A phenylalanine on one of the target's helices is the most distinctive residue of this site, which also takes in a loop flanked by arginines and the C-terminal helix. The target is a bacterial NADPH-dependent FMN reductase-like domain-containing protein, and the binder is a 64-residue minibinder. All structures and binding effects described here are computed, and none is measured.

Target sequence: MKNILLVSTSLNSGSRSRKMLKIIKEKMQNLDLNVDFVDLMDYELPFCDGRYPLSEYGKNAVKLDEKIKWADAYVFGMAVYCYSISGVFKNMIDICCGGMSNKPFGIAAASGGTMSYMAVEDLQKILSFEVRAIAYPRVVFAANEHWDKDGKRDEGLMDPIPERIDEFVESFSNFIKKI

Starting binder: MSWKEVLKKDLDDLLESNKLAEYLKKMSPSDTYILVEKIQYHYLQQGDDEKIIEVVQIYIKVIK

In silico complex, binder last:
Amino acid sequence: MKNILLVSTSLNSGSRSRKMLKIIKEKMQNLDLNVDFVDLMDYELPFCDGRYPLSEYGKNAVKLDEKIKWADAYVFGMAVYCYSISGVFKNMIDICCGGMSNKPFGIAAASGGTMSYMAVEDLQKILSFEVRAIAYPRVVFAANEHWDKDGKRDEGLMDPIPERIDEFVESFSNFIKKI
Amino acid sequence: MSWKEVLKKDLDDLLESNKLAEYLKKMSPSDTYILVEKIQYHYLQQGDDEKIIEVVQIYIKVIK
Repeated sequence: MKNILLVSTSLNSGSRSRKMLKIIKEKMQNLDLNVDFVDLMDYELPFCDGRYPLSEYGKNAVKLDEKIKWADAYVFGMAVYCYSISGVFKNMIDICCGGMSNKPFGIAAASGGTMSYMAVEDLQKILSFEVRAIAYPRVVFAANEHWDKDGKRDEGLMDPIPERIDEFVESFSNFIKKI
Repeated sequence: MSWKEVLKKDLDDLLESNKLAEYLKKMSPSDTYILVEKIQYHYLQQGDDEKIIEVVQIYIKVIK
């Protein structure tokens, strides 16, 4: 059975990418996979400053490293900040990415800005060049228009995103089992 | 040969003949990643999940 780590990288309690990632988690738990979940809100890290070994960053860095090494594959939930990944996500990569080497990952991205897909490409470039991680090309990408705006903060995903999530879960699960 | 020149070839033939591995072995690490990513995207656009898997299996064997 493959170990999958889902990583929520937003510090926003109302994160749309976290909502998508929780849906993905529920669906993957039904697919003969060992699924674990990390929320960076629970794993405060100091800024990366080049110190060594990783344990010098504290207990949260060690716990993250252990979860990262346990996984055979990842799904990263991300928001788009300044046409890139969030600063906390980059900082987690700066400290902890070694355990991701040569492993596949998928992406669930939420954007307010419509055509900010280049933030997804930034993550793909960063991990592939740094640790030769293998980006799965099918990405779940939801823009502002894909959320129900019934006048409240409680918004549901609109078509076609639920179907795209189903397609992602099925195809990515098959991909990681076969490579 | 550059990753751009390889990408212009008949990609189905490249996978079937095992010549992709030969090209990847001759490229820099960054060029191999770029080529593999572009080939994966090509097959994603065609809805060919099996070719996406095959390309990555070849890549993994090369980088071991």

Below, residues numbered above 100 are the target's and the rest are the binder's. The binder's fourth helix runs from that phenylalanine, F129, to P137, while its fifth lies against I134, F175 and I179. Each mutant is built on and compared with the baseline, the best design so far.

## Mutant 1

Together, L44D, V56I and I60R are predicted to be strongly deleterious, leaving no reliable pose. In the baseline, L44 rests on P137 and R138, while V56 and I60 share I134 and I179. Putting charges into two nonpolar contacts is a plausible cause, though the changes cannot be separated.

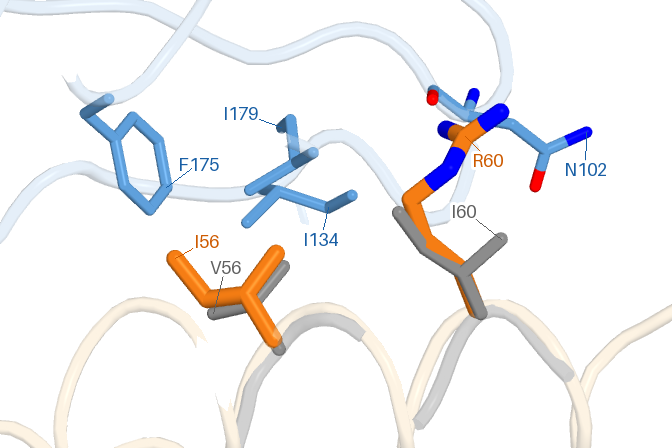
V56I and I60R overlaid on the baseline pose near I134, F175 and I179, with old side chains gray, new ones orange and target residues blue. The close-ups each come from a single predicted structure, whose polar contacts are dashed; the text counts only contacts that most of the models share.

## Mutant 2

S30A, Y33F and Q57D are predicted to be highly deleterious, and the binder cannot be placed with confidence. S30 and Y33 both lie against F129, and each loses only a hydroxyl. Q57D looks more drastic, replacing the amide that hydrogen-bonds to the K178 backbone with a shorter acid, but it is not tested alone.

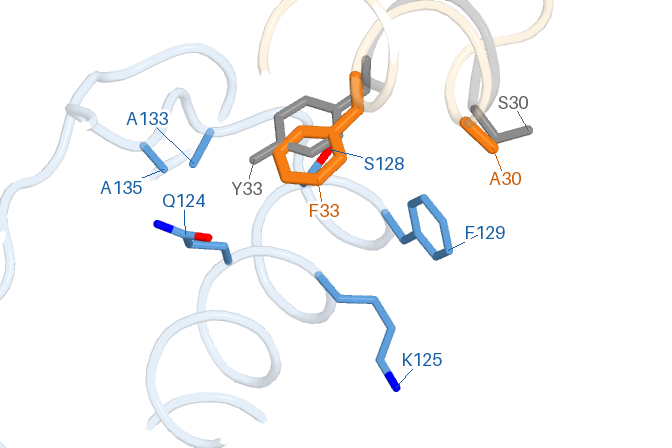
Y33F and S30A near target S128 and F129.

## Mutant 3

Pairing P29R with V56A is predicted to be beneficial. P29 only grazes R132, whereas R29 lies against it, despite their like charges, and hydrogen-bonds to the F129 backbone. A56 keeps F175 but gives up I134 and I179. Elsewhere, I52 gains Y136 and Q40 loses its hydrogen bond to the A135 backbone, suggesting that the binder settles differently. Either change could be responsible, and both enter the baseline.

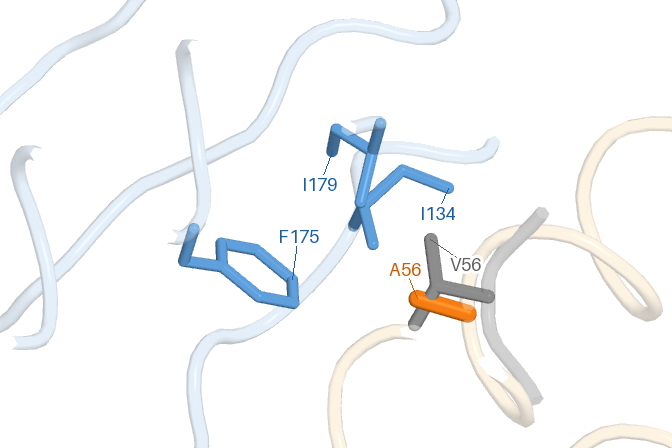
V56A beside target I134, F175 and I179.

## Mutant 4

The combination of I52L and I63H is predicted to be deleterious. I52 touches Y136, P137 and F175, but leucine retains only P137. H63, like I63, rests on R132 and hydrogen-bonds to it. The lost aromatic contacts at 52 therefore seem the likelier cost.

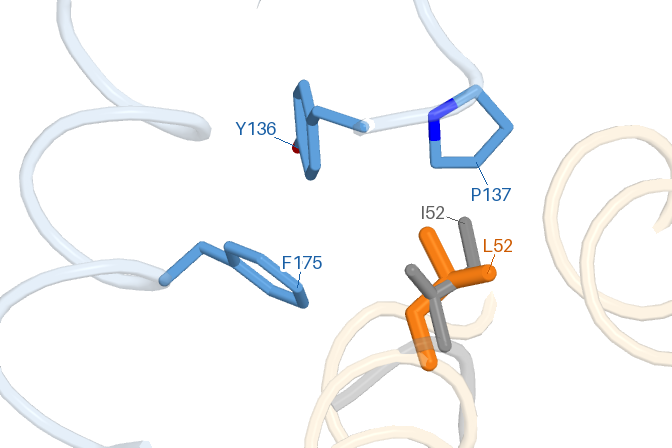
I52L with target Y136, P137 and F175.

## Mutant 5

Y33W, D49S and I52A are predicted to be severely deleterious, with no credible complex. Tryptophan adds bulk where Y33 meets K125, S128 and F129, serine cannot keep the salt bridge from D49 to R138, and alanine removes most of the side chain lying on Y136, P137 and F175. Any of these could matter.

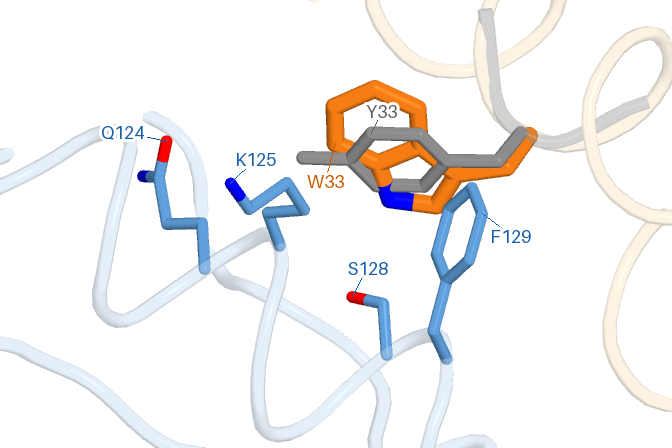
Y33W overlaid on the baseline pose near target K125, S128 and F129.

## Mutant 6

With Y33S, A56I and K64Q, the effect is predicted to be strongly deleterious, and the pose becomes uncertain. K64 only brushes N102, so suspicion falls on the polar serine beside F129 or the larger residue against F175. Both mutants carrying I56 fare badly, which hints at crowding, though each has other changes.

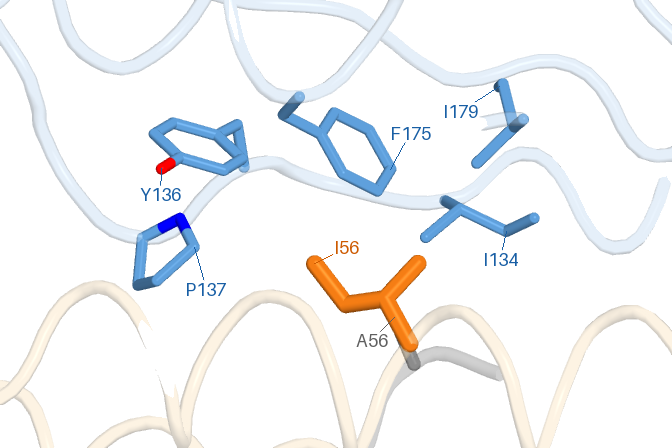
A56I among target I134, P137, F175 and I179.

## Mutant 7

On its own, I60P is predicted to be deleterious. Proline keeps I134 but loses I179, and, lacking a backbone NH, probably distorts the helix. Neighboring Y59 trades its contact with I134 for a hydrogen bond to S128, and K64 gains a backbone hydrogen bond to R132. These polar gains apparently do not repay the lost packing.

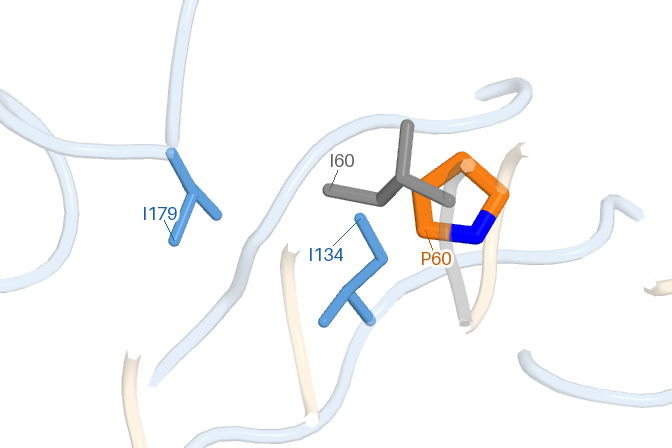
I60P next to target I134 and I179.

## Mutant 8

R29Q is predicted to be neutral. Glutamine preserves the hydrogen bond to the F129 backbone and leans on F129 instead of R132. Removing the like-charge pairing brings no clear gain, so a long hydrogen-bond donor seems to serve here whether charged or not. The baseline keeps R29.

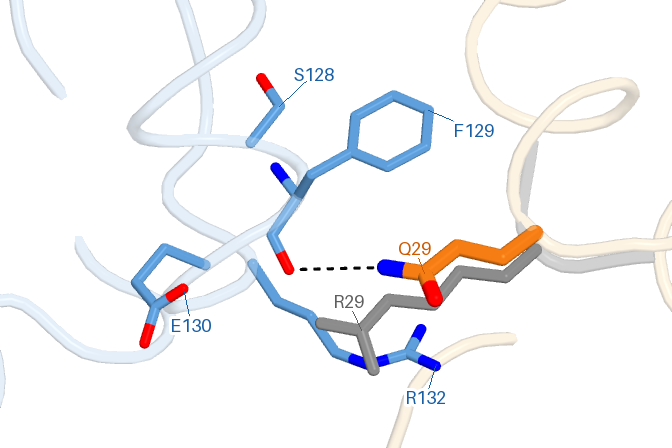
R29Q near target F129, E130 and R132.

## Mutant 9

Q40E, L44F and I53M together are predicted to be very deleterious, and no dependable pose emerges. They put a charge against P137, a bulky ring by P137 and R138, and a flexible chain where I53 lies on F175 and K178. Their individual costs are unresolved.

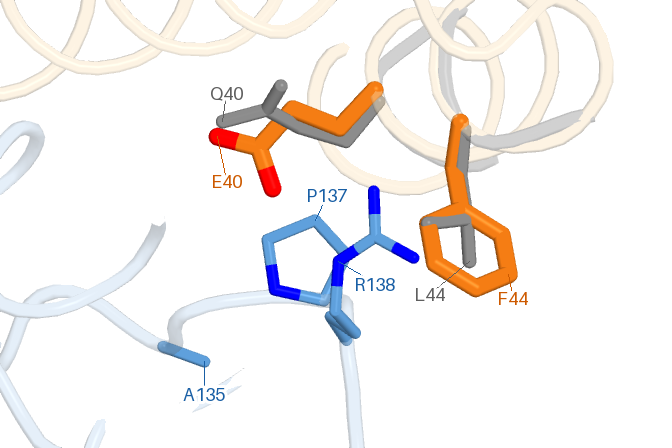
L44F and Q40E overlaid on the baseline pose near target A135, P137 and R138.

## Mutant 10

The single change Q57E is predicted to be strongly deleterious, enough to leave the binder without a trustworthy placement. Q57 rests on I179 and hydrogen-bonds to the K178 backbone. Glutamate has nearly the same shape, but cannot donate to a carbonyl and brings negative charge to the end of the target's last helix. The same chemistry could account for the result with Q57D in mutant 2.

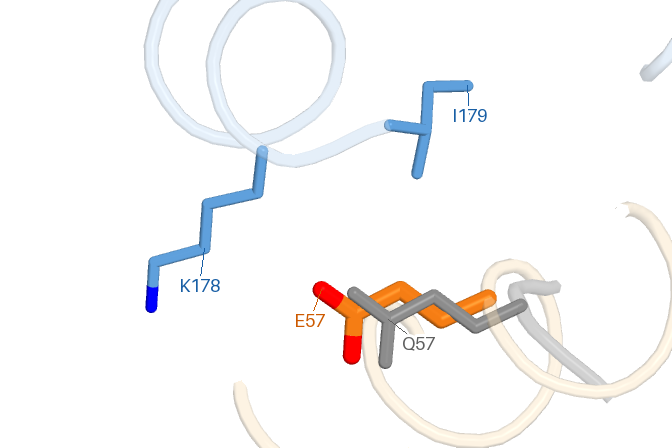
Q57E beside target K178 and I179.

## Mutant 11

Taken together, Y33M, L44A and I63T are predicted to be neutral. M33 holds S128 and F129 but releases K125, A44 keeps P137 without R138, and T63 only skims N102 and R132. Unless gains and losses cancel, none of the original side chains is essential. The baseline is unchanged.

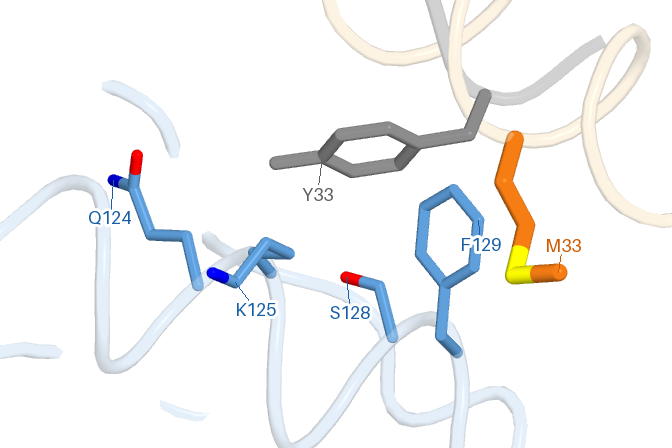
Y33M near target K125, S128 and F129.

## Mutant 12

S30I, Y33A and L44A are predicted to be beneficial as a set. I30 offers F129 a larger nonpolar surface than serine does, A33 touches only F129, and A44 again keeps P137. Meanwhile I34 reaches F129, and E37 gains a hydrogen bond to S128. Removing the tyrosine may let the helix close around the target's ring, although no change is isolated. All three are carried forward.

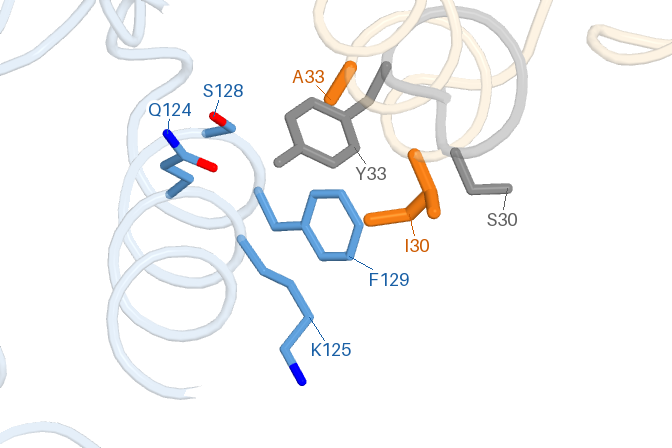
Y33A and S30I by target S128 and F129.

## Mutant 13

E37N alone is predicted to be beneficial and joins the baseline. Both side chains hydrogen-bond to S128, so the contacts do not explain the gain. A shorter, uncharged amide may simply cost less to bury.

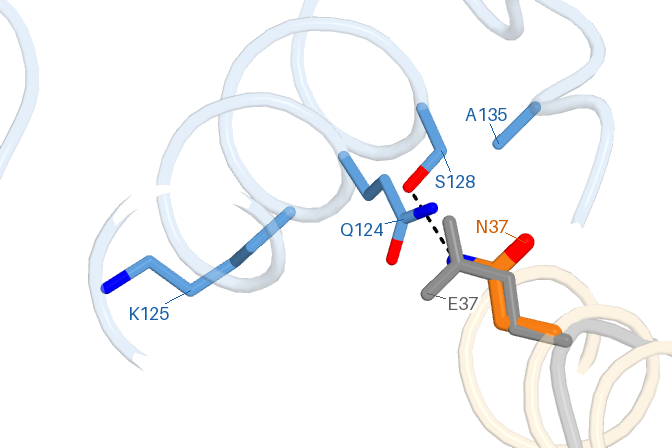
E37N near target Q124 and S128.

## Mutant 14

For Q40L, the effect is predicted to be neutral. Leucine sits on P137 just as glutamine does, suggesting that this position supplies packing and has little need of its amide. Q40 stays.

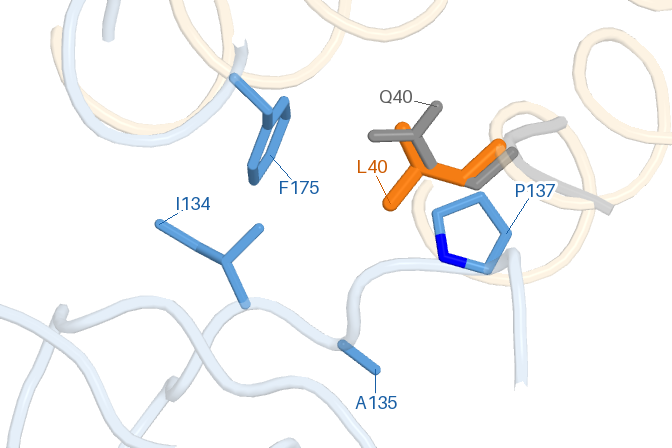
Q40L with target A135 and P137.

## Mutant 15

Making I60L is predicted to be neutral. Leucine maintains I134 and I179 and adds N102 without evident benefit. Unlike proline, either aliphatic residue appears able to span the two target isoleucines within a regular helix. I60 is retained.

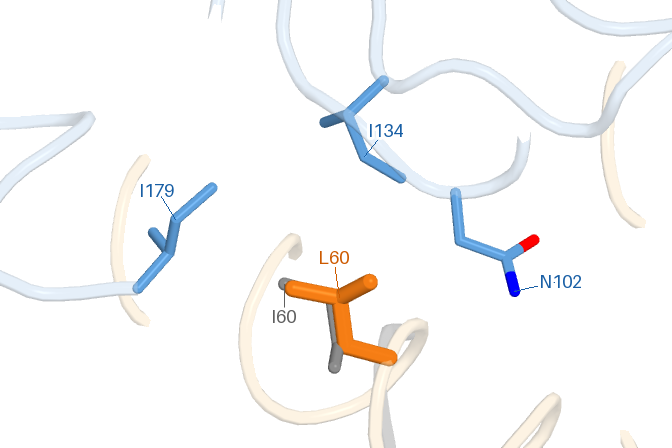
I60L among target N102, I134 and I179.

## Mutant 16

N37Y, I52V and I53L are predicted to be strongly deleterious. Y37 exchanges the S128 hydrogen bond for one to Q124 and spreads over A135 and P137. V52 loses Y136, while L53 keeps F175 and K178 and adds I179. A56 also gains I179, but Q57 loses it. Despite the added contacts, the tyrosine may wedge the helix out of place, or the losses at 52 and 57 may dominate.

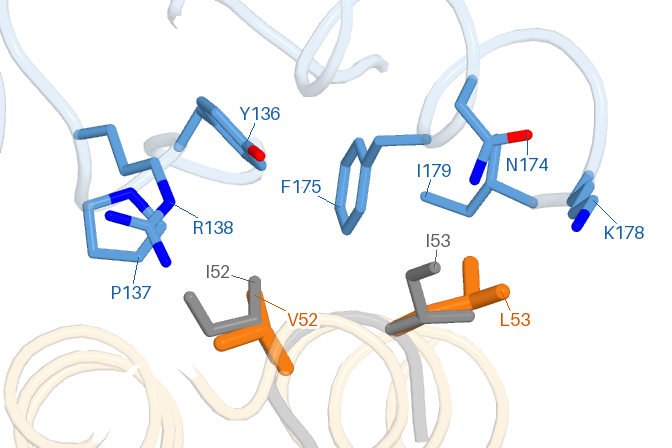
I52V and I53L near target Y136, P137, F175, K178 and I179.

## The resulting design

The best design overall is mutant 13, which carries P29R, S30I, Y33A, E37N, L44A and V56A. It has a confidently modelled interface and is predicted to bind far better than the starting binder.

Final binder: MSWKEVLKKDLDDLLESNKLAEYLKKMSRIDTAILVNKIQYHYAQQGDDEKIIEVAQIYIKVIK

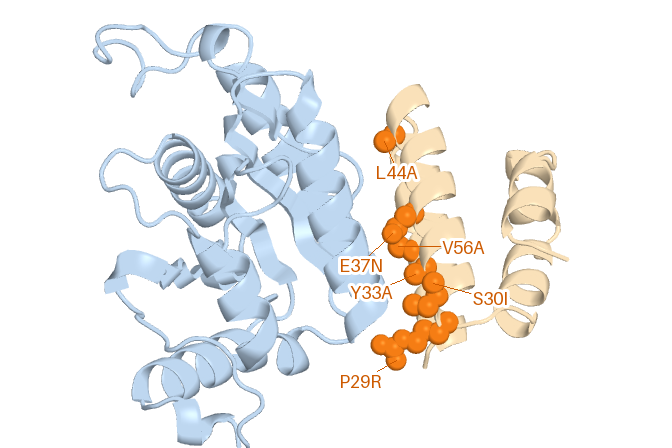
The final complex, with the target pale blue, the binder pale orange and the changed side chains as orange spheres.

## What the target wants

Around F129, the predictions favor nonpolar packing from binder positions 30 and 34, with alanine at 33, though methionine appears tolerated. They also favor a long donor at 29 for the F129 backbone and asparagine at 37 for S128. Position 40 can cover P137 with glutamine or leucine, and alanine suffices at 44.

On the other helix, the best models keep I52 against Y136, P137 and F175, I53 and a small residue at 56 against F175, and isoleucine or leucine at 60 across I134 and I179. D49 pairs with R138, though its value is never isolated. The clearest polar preference is for glutamine at 57, bonded to the K178 backbone.

The predictions argue most directly against an acid at 57 and proline at 60. Replacing I52, adding bulk at 33, 37, 44 or 56, and placing charge at 40, 44 or 60 also look unfavorable, but that evidence comes only from combined changes.